Exploring a minibinder for an ArsR domain protein

The target is a bacterial regulatory protein with an ArsR domain, from a mine drainage metagenome.

Target sequence: MLIVVDMMAGAKVELGLVPRLERLTGEDASCCVPEYRALSREVTHAQGFSRALTRARALSDRSRMTAVILLRRRPELCACEIQAVLGVSHATVSHHMRILSKAGIVQGRRKGKWMYYRLASAAGVDIP

Starting binder: MTIEDLVDEIINKALDGYEEALREAEEDDGISEEALEEFMESNVESIIIRLIRWAIRKKRSSQ

Co-folded model of the target and the binder:
């Protein structure tokens, strides 16, 4: 759970921040929580953070990660191929691909009755 | 280094790790859905924590 960024109307819980900072830094962070919160606000207001967070959230799903991995291996896939691999309904594939598209990770195009998807050129996803 | 460059690096490492986990699961008679979900939940937290570390280093180096 994200505890430093104000999300979902400020319902975030900050209870895990000190232990997480201690694991990350290797230091006792209890005395420095206000400083770390100020740094977190600086980071979250930095240019590009909102776009970066949207991309990270779009990939925080097993099906969406799998779809992206498939597209790293094959430059374009139809919705039917993605559906077959994921083993889910057409509506569920459309839902996932819409999320990826809104995050700028994939691009969709219609060809006949079928939607086809590819990685967006600006997705920042390496092709092995 | 920009924030976008850092996030790109983190995302690609996560994709590589997930792909490796999928290969290992196929070889080991499937994969625990719970383990995959735990792997996925850590991605967003990892990005925020790494951004905070980057900000700490940048502040310290500017002083």
């Amino acid at each position: 759970m994200l505890i430093v960024v104000d999300m979902m109307a400020g319902a975030k819980v900050e209870l895990g921040l000190v232990p997480r900072l201690e694991r990350l830094t290797g230091e006792d962070a209890s005395c420095c929580v206000p400083e770390y919160r100020a740094l977190s606000r600086e980071v979250t207001h930095a240019q590009g953070f909102s776009r970066a967070l949207t991309r990270a959230r779009a990939l925080s799903d097993r099906s969406r990660m799998t779809a992206v991995i498939l597209l790293r291996r094959r430059p374009e896939l139809c919705a039917c191929e993605i559906q077959a691999v994921l083993g889910v309904s057409h509506a569920t594939v459309s839902h996932h691909m819409r999320i990826l598209s809104k995050a700028g990770i994939v691009q969709g195009r219609r060809k006949g009755k079928w939607m086809y998807y590819r990685l967006a050129s600006a997705a920042g996803v390496d092709i092995p | 280094m920009t924030i976008e460059d850092l996030v790109d690096e983190i995302i690609n490492k996560a994709l590589d790790g997930y792909e490796e986990a999928l290969r290992e699961a196929e070889e080991d008679d499937g994969i625990s859905e719970e383990a995959l979900e735990e792997f996925m939940e850590s991605n967003v937290e990892s990005i925020i924590i790494r951004l905070i570390r980057w900000a700490i280093r940048k502040k310290r180096s500017s002083q």

All structures and binding effects described here are computed predictions, not experimental measurements.

1. What does M40A + V44Y do? In the binder's second helix, Met40 packs against target Ser60 and Met65, and Val44 against target Arg57. Prediction: The pair ranks higher and becomes the incumbent. Tyr44 spreads across target Leu53, Ala56 and Arg57, hydrogen bonding to Arg57 and, through a backbone contact, Ser60. Ala40 meets target Asp61 and Arg62, and binder Arg60 gains a salt bridge to target Glu27. The ring's broader coverage may explain the gain, though neither replacement is tested alone.

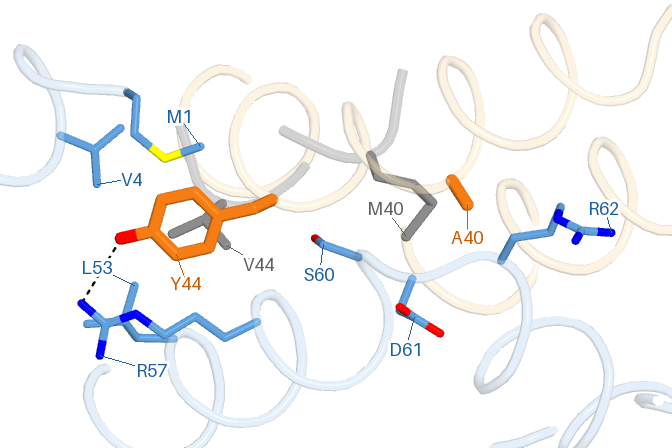
V44Y and M40A near target Leu53, Arg57, Ser60 and Arg62, with old side chains gray, new ones orange and target residues blue. Each close-up shows one of several predicted models, with close polar atoms joined by dashes; only those that persist from model to model count as bonds in the text.

2. How does I3L + Y18F fare? In the first helix, Ile3 grazes target Ala46, Gln47 and Gly48. Binder Tyr18 lies against target Arg62, Met65 and Thr66, hydrogen bonding to Thr66 and the Arg62 backbone. Prediction: The variant ranks far lower, with no reliable binding pose. Phenylalanine keeps the ring but lacks the hydroxyl, which seems a likelier cause than the change at the lightly engaged Ile3.

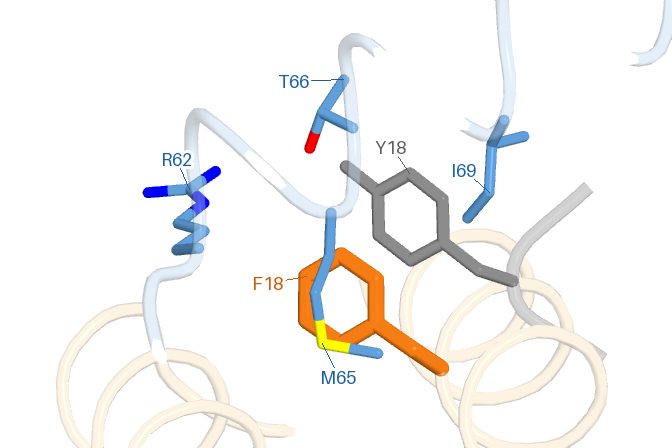
Y18F beside target Arg62, Met65, Thr66 and Ile69.

3. What about Y18H + A55I? Binder Tyr18 makes both nonpolar and polar contacts around target Arg62 and Thr66, while Ala55, in the second helix, brushes target Leu39 and Val43. Prediction: This is strongly disfavored by the calculation, which cannot place the binder confidently. Histidine can hydrogen bond but may be too short to stand in for tyrosine. A bulky isoleucine could also crowd the space that alanine occupies.

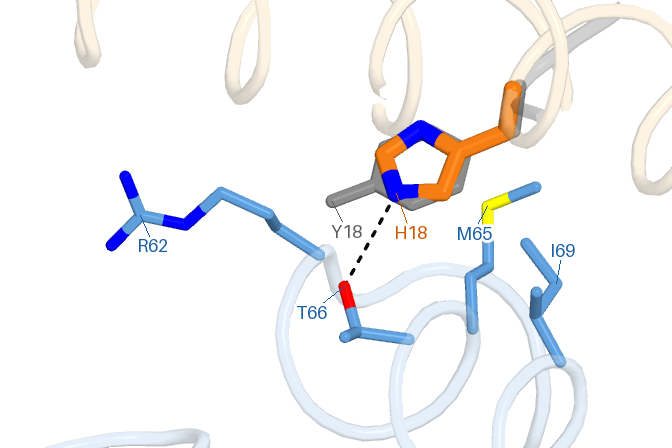
Y18H with target Arg62, Met65, Thr66 and Ile69.

4. What follows from D16V + L51I? Binder Asp16 forms a salt bridge with target Arg72, and binder Leu51 rests on target Phe49. Prediction: The replacements are predicted to be very damaging, and no dependable pose emerges. Valine cannot pair with arginine's charge. Both new residues also branch close to the backbone, which suits a helix less well than leucine does and may spoil the fit against Phe49.

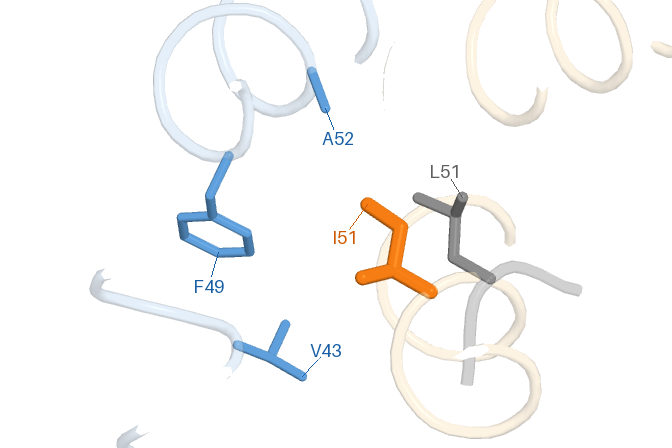
L51I near target Val43, Phe49 and Ala52.

5. How does the binder respond to L15W + Y44E? Its Leu15 sits among target Met65, Val68, Ile69, Arg72 and Val125, and its Tyr44 covers target Leu53, Ala56 and Arg57. Prediction: It is predicted to bind much worse, without a convincing pose. Tryptophan may overfill the mostly hydrophobic pocket, while glutamate brings a charge to a patch previously covered by a ring. Either could account for the drop.

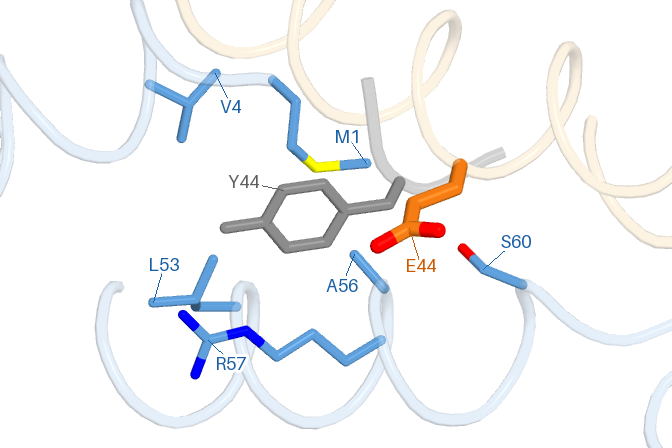
Y44E, overlaid on the earlier pose, with target Leu53, Ala56, Arg57 and Ser60.

6. Where does Y18W + E45I land? Binder Tyr18 hydrogen bonds to target Thr66 and the Arg62 backbone, whereas binder Glu45 has no consistent partner on the target. Prediction: It ranks lower than the incumbent. Trp18 keeps the Thr66 bond and reaches target Ile69, but loses the backbone bond. Ile45 meets target Arg20, and binder Arg60 loses its bridge to target Glu27. Together with the phenylalanine and histidine variants, this suggests that tyrosine's particular shape and hydroxyl suit position 18, although each trial includes another replacement.

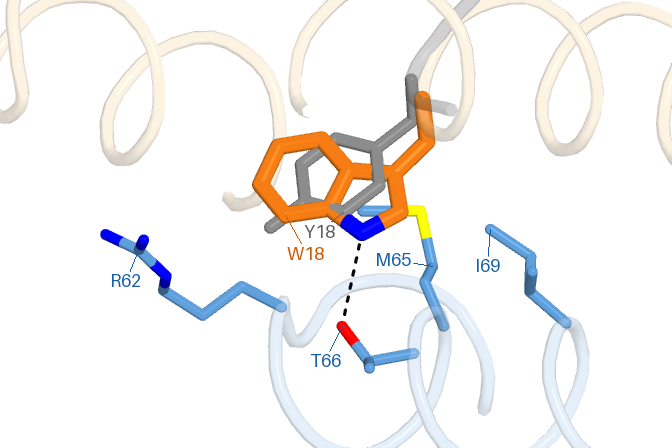
Y18W near target Arg62, Met65, Thr66 and Ile69, with the old binder overlaid on the new pose.

7. What is the effect of D16E + I49V? Binder Asp16 pairs with target Arg72, and binder Ile49 packs against target Leu24. Prediction: The calculation strongly disfavors the pair and finds no trustworthy pose. Both replacements preserve the chemistry and change only size. A longer acid might misalign the salt bridge, or valine might fall short of Leu24, but the contacts do not readily explain so large a drop.

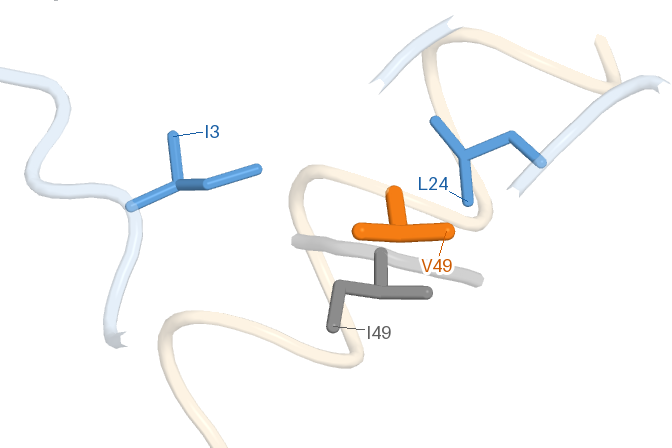
I49V near target Ile3 and Leu24.

8. What happens with Y44F + I52Y? Binder Tyr44 lies across target Leu53, Ala56 and Arg57, with hydrogen bonds to Arg57 and Ser60, while binder Ile52 touches target Met7. Prediction: The pair is predicted to be tolerated, ranking about level, so the incumbent stays. The pose shifts, putting Phe44 against target Ala56, Leu59 and Met65. Tyr52 packs on target Val43, Ala46 and Phe49 and bonds to the backbone of Gly48 and Phe49. These gains may offset the lost hydrogen bonds, including the one from binder Tyr18 to the target's Arg62 backbone.

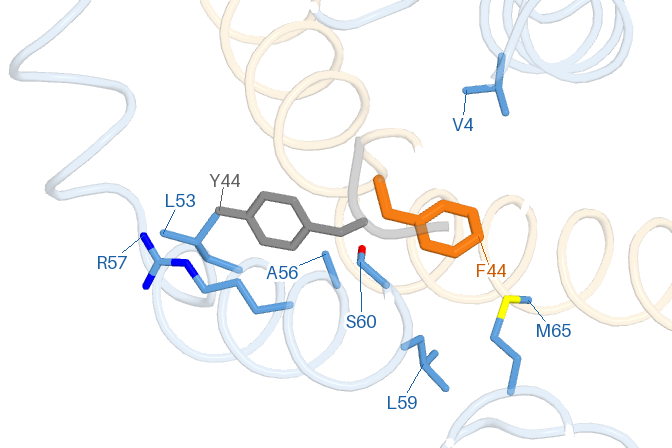
Y44F among target Leu53, Ala56, Arg57, Leu59 and Met65.

9. What comes of E45D + I48V? Binder Glu45 makes no lasting target contact, and binder Ile48 packs against target Val4 and Leu53. Prediction: The replacements are predicted to be harmless but bring no clear gain, and they are not kept. Asp45 forms a salt bridge with target Arg20, while the smaller Val48 only skims Leu53. The new charge pair may balance the lost packing.

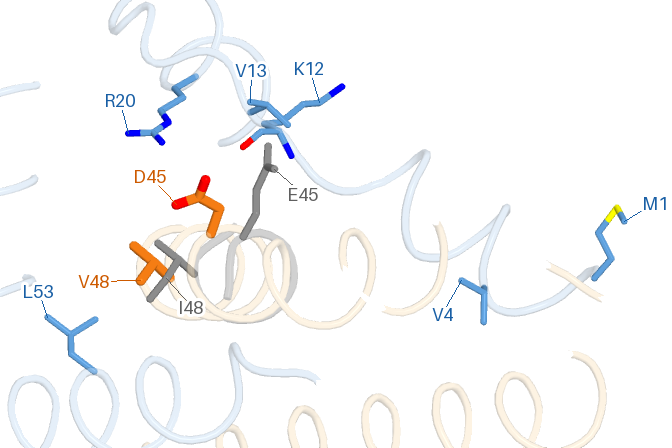
I48V and E45D near target Val4, Arg20 and Leu53.

10. How does A14L + E45W compare? Ala14, in the binder's first helix, just grazes target Met65, and binder Glu45 still lacks a steady partner. Prediction: This variant is favored by the calculation and becomes the incumbent. The contacts offer little explanation: Leu14 also only grazes Met65, Trp45 brushes target Met8 and Val13, and binder Tyr44 loses its hydrogen bond to target Arg57. Leucine might improve packing within the binder, or tryptophan might suit the nearby nonpolar residues better than an acid does.

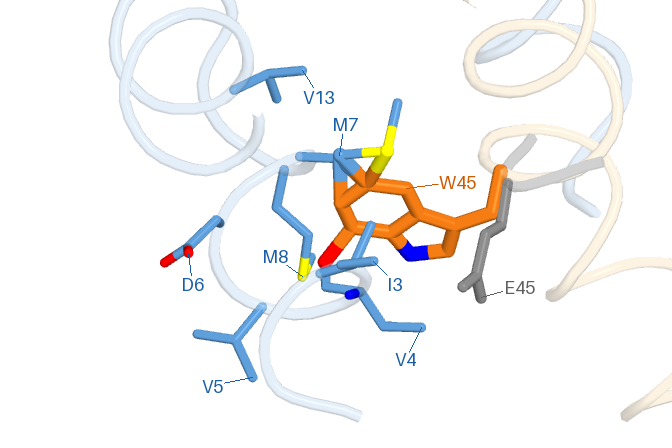
E45W near target Val4, Met7, Met8 and Val13.

11. What does E19D + E33D change? Binder Glu19 packs on target Ile69 and Arg73 and forms salt bridges with Arg72 and Arg73. Binder Glu33 pairs with target Arg62. Prediction: The ranking is essentially unchanged, and the incumbent stands. Asp19 keeps Ile69 and the Arg73 bridge but loses Arg72, while Asp33 still pairs with Arg62. Binder Glu26 also picks up target Arg73. Keeping negative charge beside these arginines seems to matter more than the exact length of these two acids.

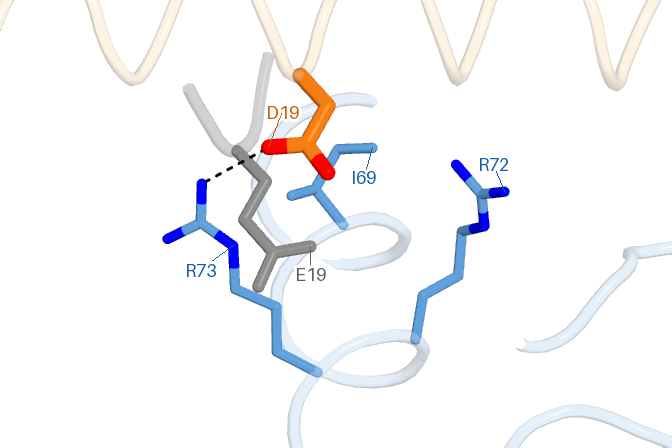
E19D facing target Ile69, Arg72 and Arg73.

12. What is the result of I11V + E19S? Binder Ile11 packs against target Arg55 and Leu59, and binder Glu19 bridges target Arg72 and Arg73. Prediction: The pair ranks far lower, with no reliable pose. Serine gives up the charge that aspartate preserved, and valine trims a hydrophobic contact in the middle of the first helix. Both losses plausibly contribute.

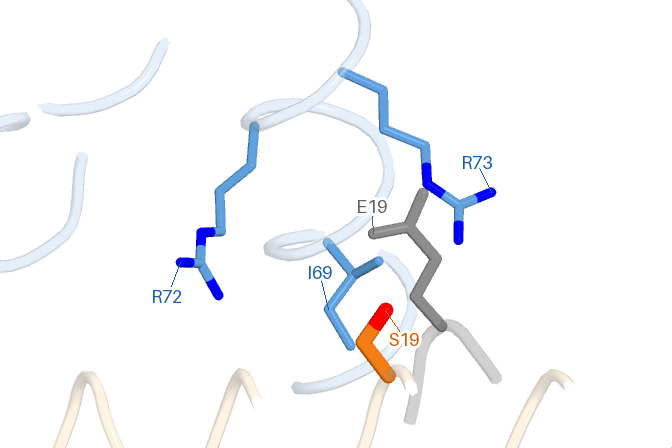
E19S with target Ile69, Arg72 and Arg73.

13. How about D8V + E19Y? Binder Asp8 forms a salt bridge with target Arg55 and touches Gly124, while binder Glu19 engages target Ile69, Arg72 and Arg73. Prediction: The combination is predicted to be very harmful, leaving the binder's placement uncertain. Two acids leave a helix that faces several arginines. Tyrosine offers nonpolar surface for Ile69, but that probably cannot substitute for glutamate's salt bridges.

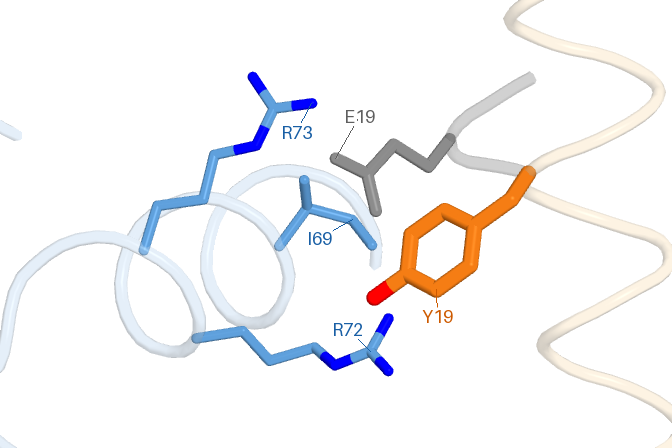
E19Y, overlaid on the earlier pose, beside target Ile69, Arg72 and Arg73.

14. How does N43L + R60Y turn out? In the second helix, Asn43 hydrogen bonds to the backbone of target Leu59, and Arg60 to target Tyr36. Prediction: The variant is predicted to bind much worse. Leu43 packs against target Ala56, Leu59 and Met65, and Tyr60 contacts and hydrogen bonds to target Glu35. Binder Glu19 and Ile48 lose packing on target Arg73 and Leu53, respectively. Leucine may leave a covered backbone group without its partner, a cost that extra hydrophobic contact need not repay, though Tyr60 could share the blame.

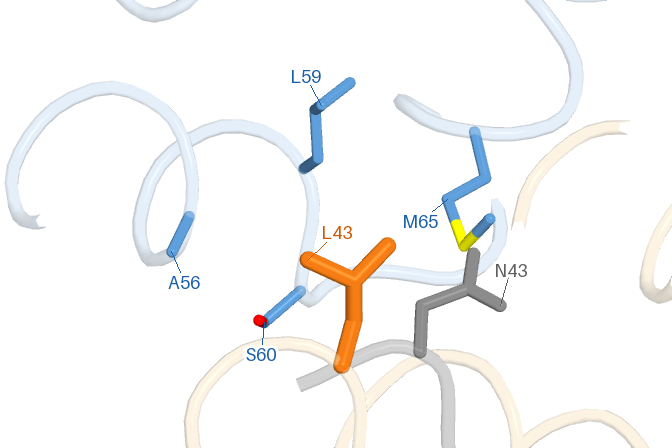
N43L near target Ala56, Leu59, Ser60 and Met65.

15. What does the calculation make of D8A + W45R? Binder Asp8 contacts target Arg55 and Gly124, and binder Trp45 lightly touches target Met8 and Val13. Prediction: The pair is heavily disfavored. Ala8 still touches Gly124 but has no salt bridge, and Arg45 merely grazes target Val4. Binder Tyr44 regains its bond to target Arg57, while binder Tyr18 loses its bond to the target's Arg62 backbone. Alanine offers no polar substitute for the acid, and a new positive charge may sit poorly on this arginine-rich target.

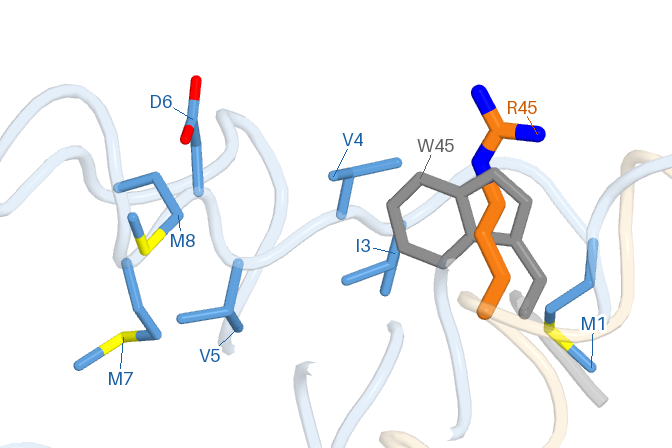
W45R near target Val4, Met7 and Met8.

16. Where does D16P + E19K rank? Binder Asp16 and Glu19 both form salt bridges with target Arg72, and Glu19 also reaches Arg73. Prediction: It falls far below the incumbent and yields no credible pose. Proline lacks the backbone hydrogen needed in the middle of a helix, and lysine puts a positive charge opposite two arginines. A distorted helix and charge repulsion are both likely causes.

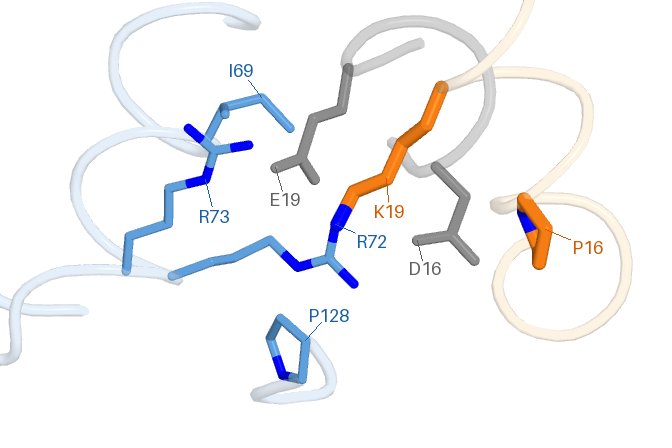
E19K and D16P, overlaid on the earlier pose, near target Ile69, Arg72 and Arg73.

17. How does V7I + I11Y perform? One helical turn apart on the binder, Val7 rests on target Ala52 and Ile11 on target Arg55 and Leu59. Prediction: Binding is predicted to be much worse, and the pose is unresolved. Both side chains grow, which may push the helix away from the target. Since the variant with valine at position 11 also ranked far lower, this site may need a close match in size.

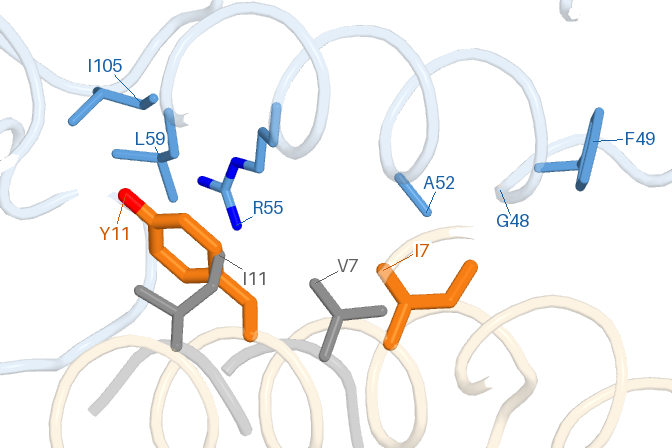
I11Y and V7I near target Phe49, Ala52, Arg55 and Leu59.

18. What happens with D8S + I47M? Binder Asp8 pairs with target Arg55 and touches Gly124, and binder Ile47 packs on target Ala56. Prediction: The pair is predicted to be advantageous and becomes the incumbent. Ser8 trades the salt bridge for a hydrogen bond to the Gly124 backbone, which the side chains of alanine and valine cannot make. Met47 keeps the Ala56 contact, perhaps with a more adaptable fit. Binder Ile3 gains target Phe49 and binder Asn12 adds a bond to target Asp126, while binder Tyr18 gains target Ile69 but loses its Thr66 bond. The credit cannot be divided between the two replacements.

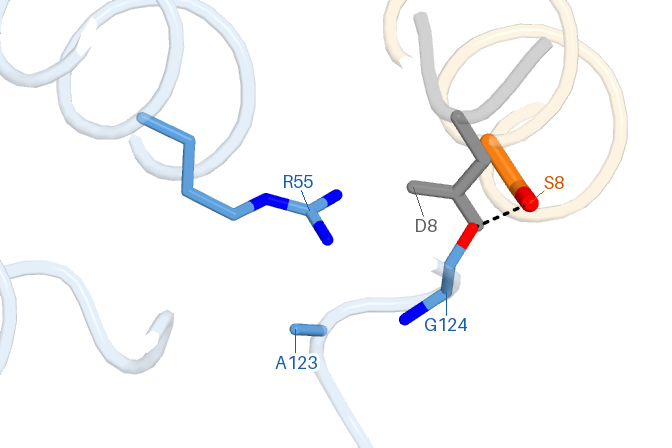
D8S near target Arg55, Ala123 and Gly124.

The best design overall carries D8S + A14L + M40A + V44Y + E45W + I47M. It ranks far higher than the starting binder, and its interface is predicted with confidence.

Final binder: MTIEDLVSEIINKLLDGYEEALREAEEDDGISEEALEEFAESNYWSMIIRLIRWAIRKKRSSQ

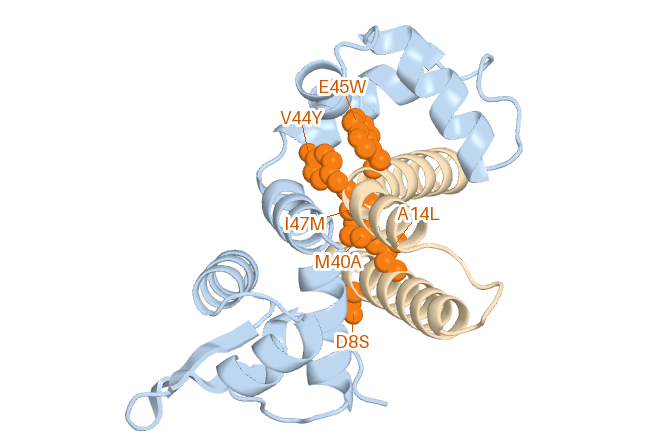
The whole final complex, with the target pale blue, the binder pale orange and side chains that differ from the start as orange spheres.

What does this target want from a binder? Because replacements came in pairs, preferences at single positions are inferences. On the first helix, the predictions favor closely fitted aliphatic side chains: Val7 on target Ala52, Ile11 on target Arg55 and Leu59, and Leu15 in the pocket around target Met65, Val68 and Val125. They favor tyrosine at binder position 18, against target Arg62, Met65 and Ile69, and small polar residues, Ser8 and Asn12, to bond with the target's loop from Gly124 to Asp126.

The target's arginines call for acids. Binder Glu4 pairs with Arg51 and Arg55, Asp16 with Arg72, Glu19 with Arg72 and Arg73, and Glu33 with Arg62. Aspartate appears tolerated at positions 19 and 33.

On the second helix, the predictions favor an aromatic ring at position 44 near target Ala56, alongside a small Ala40, with Asn43 bonding to the target's Leu59 backbone. Hydrophobic Met47, Ile48 and Ile49 cover target Ala56, Leu53 and Leu24, respectively, and binder Trp45 rests against target Arg20 in the final model.

The predictions argue against removing or reversing the charge at binder positions 16 and 19, putting bulky rings at 11 or 15, or placing proline within the first helix. They also discourage replacing a residue that bonds to the target's backbone with a purely nonpolar one, even when that adds packing.